Student: How does the starting design, an 89-residue minibinder, sit on its target, a bacterial group 2 family glycosyltransferase?

The target sequence: MAERPPLLSVVIPIYNEEKTIPELTRRLRILHNLLSSKHSFKKDDLEILFVNDGSRDESFSVLKKFCSQTDGYKLVNLSRNYGHQTAITAGIDTAVGEAVVVMDGDLQDPPEFVSDLYGKLLEGYDVVYAKRKKDRENPGLNFRPHTYFTES

The starting binder: DDSDTSPSVEIVEEPADDDYELSSLFLIAKRFNAEEIIQIYLLIFKGSDDDDDDLEFGIVKVKRGLLSDDEFVAALKAYFEREKEKANQ

Tutor: The binder's second and third strands pair with target strands around V100 to V102 and D126 to A130. Its first helix lies against target I88 and I92, and a loop reaches target D109 and F113. All structures here are computer models, so every binding outcome is a prediction, not a measurement.

Student: The first candidate has E to Q at position 14, where the binder's first strand forms a salt bridge with target K120. What happens?

Tutor: Predicted affinity falls sharply, and no reliable pose emerges. Glutamine is similar in size but uncharged, so the charge pairing probably matters. The starting design remains the parent.

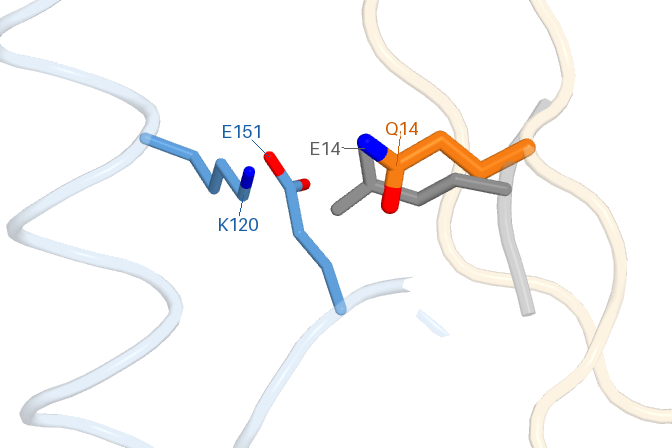
E to Q at position 14 near target K120 and E151, with the old side chain gray, the new one orange and target residues blue. Throughout, dashed lines are the polar contacts of just the one model drawn; a bond that most other predictions lack is treated as absent in the text.

Student: What about L to M at position 55, a loop residue that only grazes target R132, K133 and K134?

Tutor: The edit is predicted to be neutral and is not kept. Methionine rests more fully against those residues, but contact with such flexible, charged side chains seems to add little.

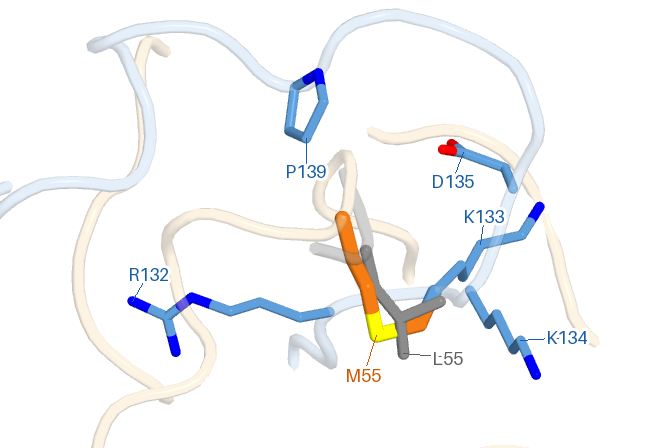
L to M at position 55, beside target R132, K133 and K134.

Student: Binder F26, in the second strand, sits against target M103, D109, F113, V114 and L117. How does F to W at position 26 fare?

Tutor: Predicted affinity holds level, so the parent stays. Tryptophan keeps those neighbors and adds a hydrogen bond to target D109. This mostly hydrophobic pocket apparently accepts a larger ring without rewarding it.

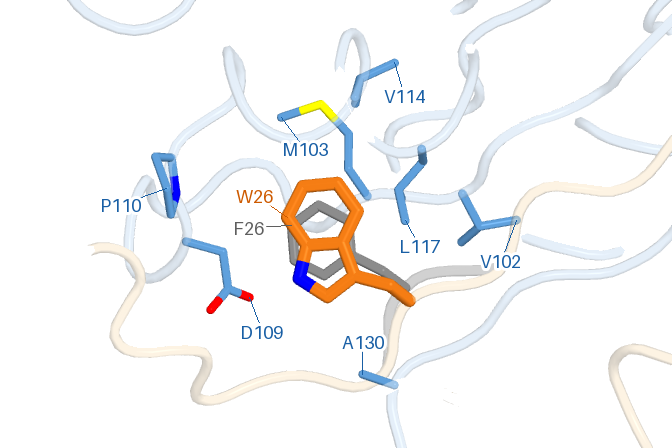
F to W at position 26, among target M103, D109, V114 and L117.

Student: And I to K at position 59? That third-strand isoleucine touches target F113 and K120.

Tutor: It is predicted to be strongly deleterious, leaving no trustworthy pose. Lysine likely fails to replace the hydrophobic packing while bringing positive charge close to target K120.

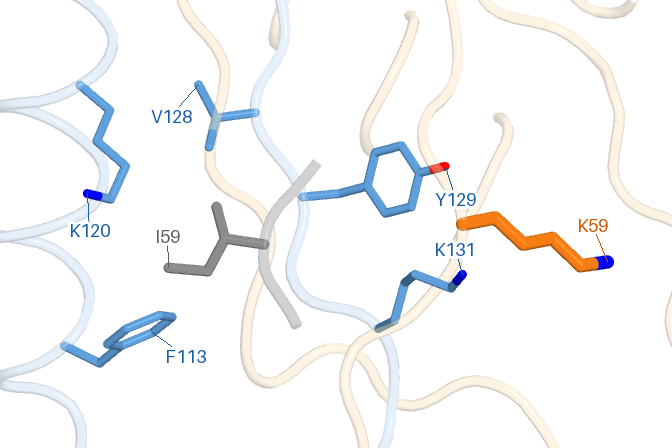
I to K at position 59, near target F113 and K120.

Student: Consider V to I at position 62. The valine's backbone pairs with target D126 and V127, and its side chain meets V127.

Tutor: The modelled interface improves, and this candidate becomes the parent. Isoleucine keeps the same partners, and its extra carbon may fill the space better. Binder P7, S8 and I11 also gain contacts with the target's C-terminal tail, so the cause may not be local.

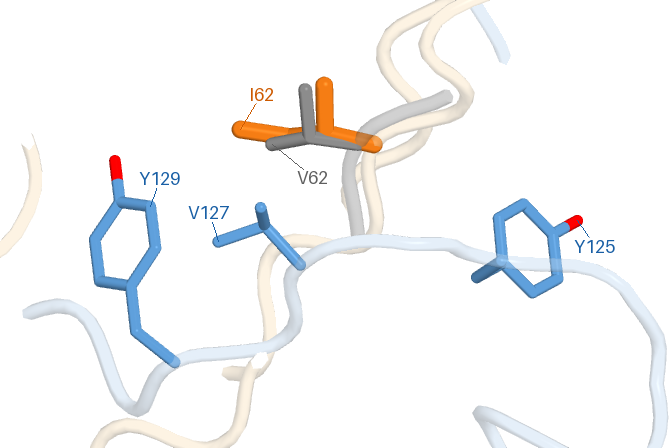
V to I at position 62, with target Y125, V127 and Y129.

Student: Binder S24 hydrogen-bonds to target D104 and D109 from a loop. What does S to I at position 24 do?

Tutor: Predicted affinity drops steeply. The pose moves, and the isoleucine ends up against target Y129 and K131. A small hydroxyl side chain suits aspartates, whereas a bulky hydrocarbon offers them no hydrogen bond, which plausibly explains the displacement.

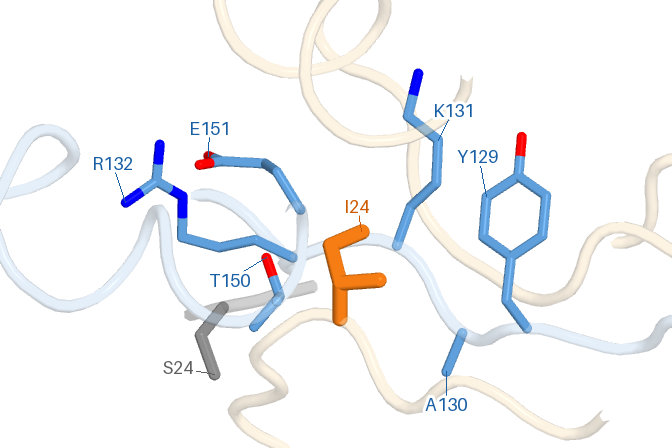
S to I at position 24, near target Y129, A130 and K131.

Student: Take A to K at position 29 with E to V at position 56. The old residues make backbone hydrogen bonds with target V100 and K133, respectively.

Tutor: The modelled interface deteriorates, and the pair is dropped. Binder K29 now meets target L121 and D126, and binder V56 touches target K131 and R132. The second strand appears to slide, and binder Y20 loses its hydrogen bond to target D116. Neither edit can be singled out.

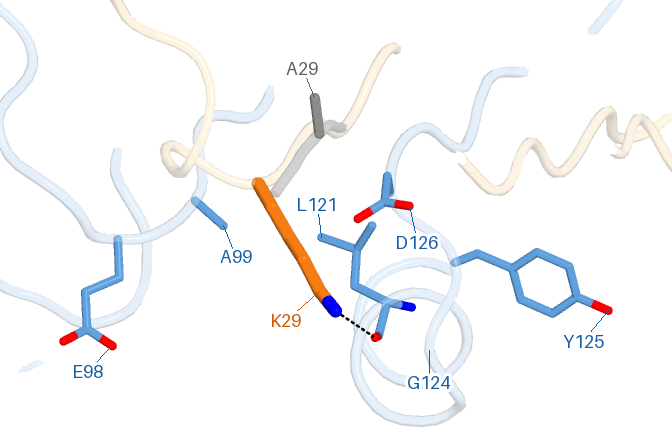
A to K at position 29, near target L121 and D126.

Student: How about V to P at position 12, where the first strand leans on target P145?

Tutor: A large fall in affinity is predicted. Proline finds no lasting target contact, the pose changes, and neighboring binder residues lose their hold on the tail. With no backbone NH and a constraining ring, proline probably distorts the strand.

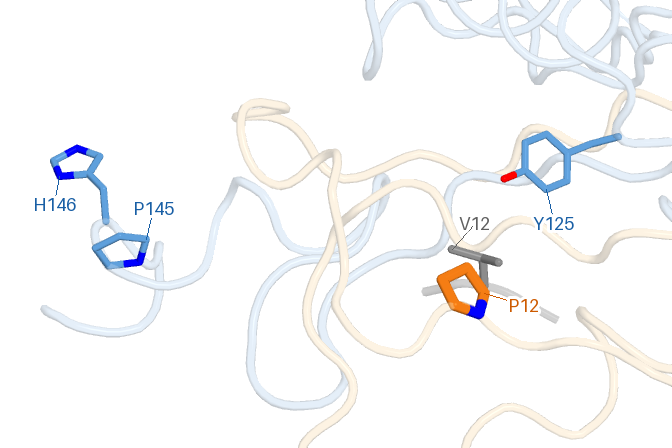
V to P at position 12, with target P145 and H146.

Student: Suppose the edit is F to I at position 26, in the pocket lined by target M103, F113, V114 and L117.

Tutor: Predicted affinity is essentially unchanged, and the parent stands. Isoleucine reaches only target D109 and L117, while keeping the backbone pairing with target A130. Together with the tryptophan result, this suggests that hydrophobic side chains of quite different sizes can serve here.

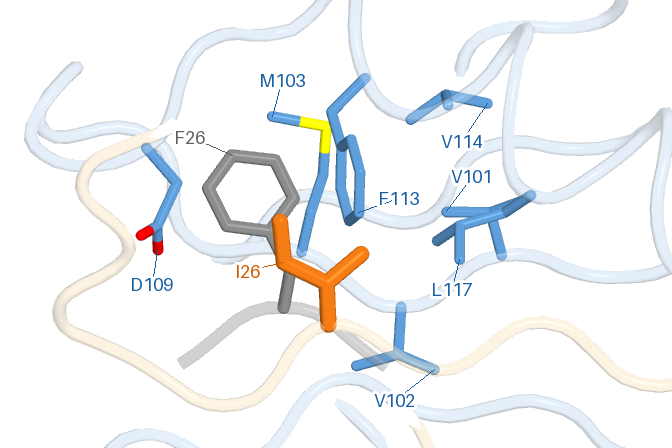
F to I at position 26, among target D109, F113 and L117.

Student: Another candidate combines I to S at position 11 and I to T at position 28. Binder I11 pairs with target H146 and touches Y148, while binder I28 nestles among target L8, V101, L117, Y118, L121 and V128.

Tutor: The combination is predicted to be highly deleterious, with no dependable pose. Putting polar threonine into that hydrophobic cluster could be costly, but the serine may contribute just as much.

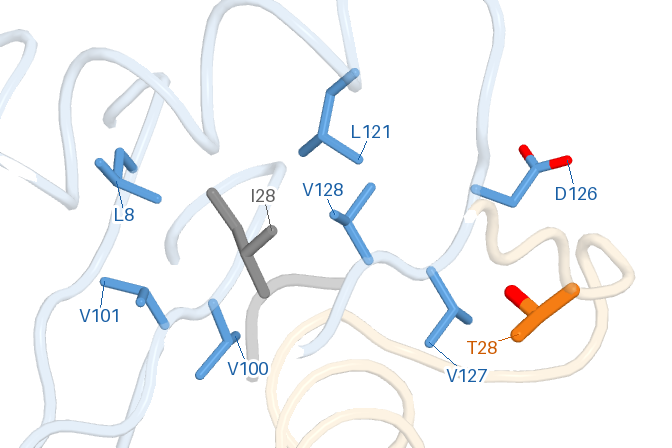
I to T at position 28, among target L8, V101, L121 and V128.

Student: What of S to E at position 23? This loop serine hydrogen-bonds to target D109 through both side chain and backbone.

Tutor: It is predicted to be neutral and is not carried forward. Glutamate gives up the side-chain bond but touches target Q108, and its backbone bonds to target D109 and R132. The backbone may be what counts here. The tail contacts of binder P7, S8 and I11 also vanish at no apparent cost.

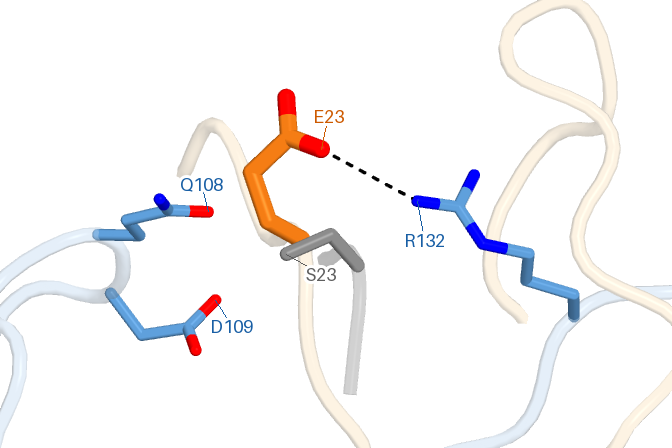
S to E at position 23, beside target Q108, D109 and R132.

Student: Now F to V at position 26 with I to P at position 28. Both old residues fill hydrophobic sites around target L117, and their backbones pair with target A130 and V128, respectively.

Tutor: The modelled interface deteriorates badly. The binder repositions, with V26 against target Y125 and P28 making no stable contact. Proline cannot donate the hydrogen bond that strand pairing needs, so it is the likelier cause, though neither edit appears alone.

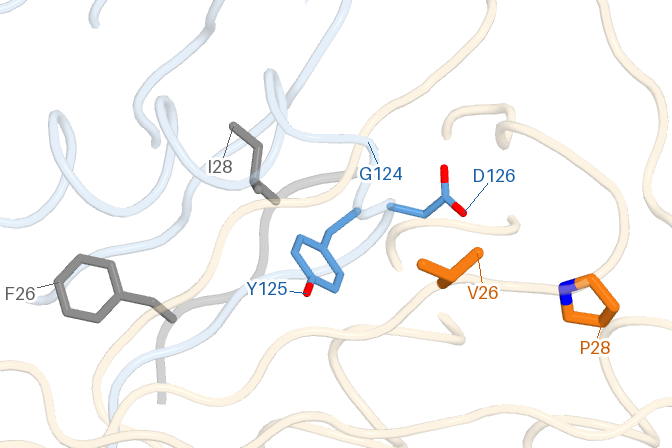
F to V at position 26 and I to P at position 28, with target G124, Y125 and D126.

Student: And E to Y at position 10 plus E to V at position 14? Binder E10 brushes target H146 and T147, and binder E14 has its salt bridge to target K120.

Tutor: Predicted affinity plunges, and the complex cannot be placed with confidence. This fits the glutamine result, since position 14 again loses its charge, but the tyrosine's share is unknown.

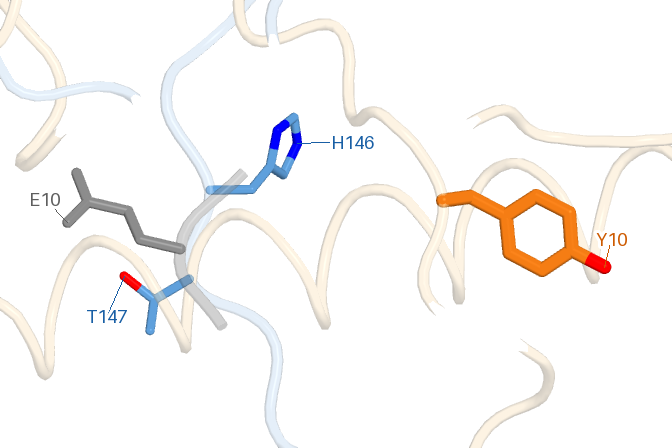
E to Y at position 10, near target H146 and T147.

Student: What follows from I to K at position 11, which pairs with target H146 and lies on target Y148?

Tutor: The edit is predicted to be severely deleterious, and no convincing pose remains. The contacts do not fully explain this, because the packing on Y148 has already proved dispensable. Isoleucine favors strand structure and may support the binder's own fold.

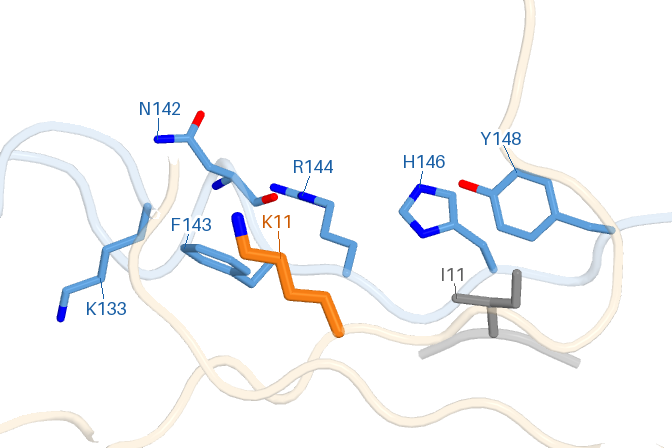
I to K at position 11, near target R144, H146 and Y148.

Student: Take Y to N at position 20 with K to Y at position 61. Binder Y20 touches target P110 and F113 and hydrogen-bonds to D116. Binder K61 lies along target Y125, V128 and the like-charged K120.

Tutor: Predicted affinity falls, so the parent is retained. Binder Y61 keeps the same neighbors without the repulsion, but N20 loses steady contact, and the salt bridge from binder E14 disappears. Those losses may outweigh any relief, though the edits cannot be separated.

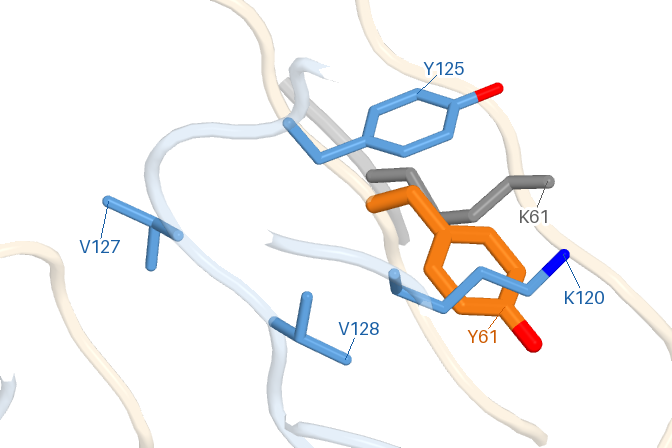
K to Y at position 61, beside target K120, Y125 and V128.

Student: What about L to G at position 22 with G to K at position 58? The leucine rests on target D109 and F113, and the glycine's backbone pairs with target K131.

Tutor: The pair is predicted to be beneficial and becomes the parent. Binder G22 only skims target Q108 and R132, and binder K58 makes just glancing contact with target Y129 to K131. However, the pose shifts, bringing binder S23 onto target F113 and binder L25 onto target D109. The gain probably comes from this rearrangement, perhaps eased by glycine's flexibility, but neither edit can claim it alone.

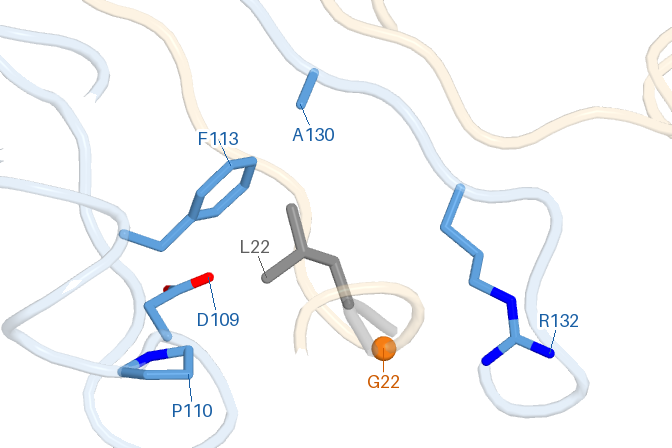
L to G at position 22, near target D109, F113 and R132.

Student: And L to I at position 42, where the binder's first helix touches target Q85?

Tutor: The modelled interface deteriorates greatly, with no credible pose. That contact hardly explains so large an effect. Isoleucine branches next to the backbone and suits helices less well than leucine, so it may disturb the helix or its packing.

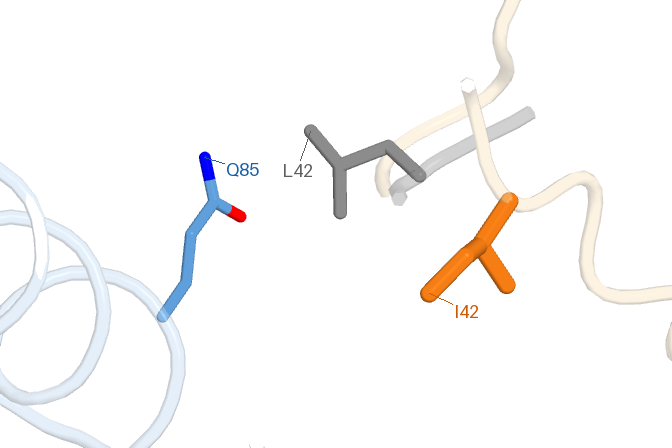
L to I at position 42, beside target Q85.

Student: Which design is best overall?

Tutor: The one carrying V to I at position 62, L to G at position 22 and G to K at position 58. Its predicted affinity is far above the start's, and its interface is modelled with confidence. Its second strand has slipped by one residue, so binder L25 and L27 occupy roughly the sites that F26 and I28 hold in the starting design.

Its sequence: DDSDTSPSVEIVEEPADDDYEGSSLFLIAKRFNAEEIIQIYLLIFKGSDDDDDDLEFKIVKIKRGLLSDDEFVAALKAYFEREKEKANQ

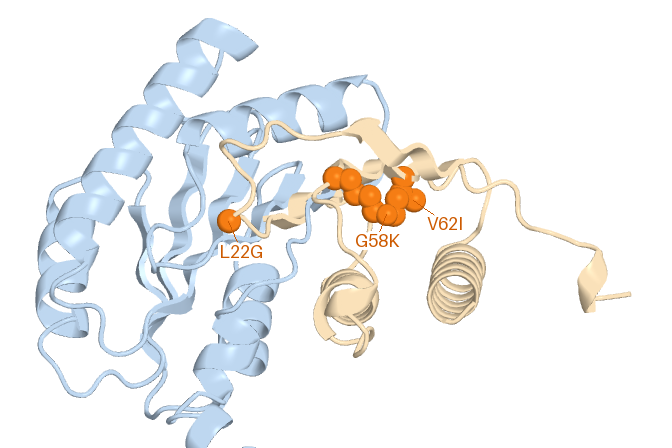
The whole final complex, target pale blue and binder pale orange, with side chains that differ from the start as orange spheres.

Student: So what does this target want from a binder?

Tutor: The predictions favor strands that pair with target V100 to V102 and D126 to A130 and cover the adjoining hydrophobic surface. In the final design, binder L25, L27 and I59 do that around target F113 and L117, while I62 covers target V127 and Y129, and the first helix covers target I88 and I92.

They also favor glutamate at binder position 14 facing target K120, a small polar residue at 24 near target D109, isoleucine at 11 and leucine at 42. Positions 23, 26 and 55 tolerate the single edits tried, though all in the earlier pose. They argue against proline in the strands, lysine at 11 or 59, and a bulky hydrophobic residue at 24. Extra contacts alone do not reliably raise predicted affinity.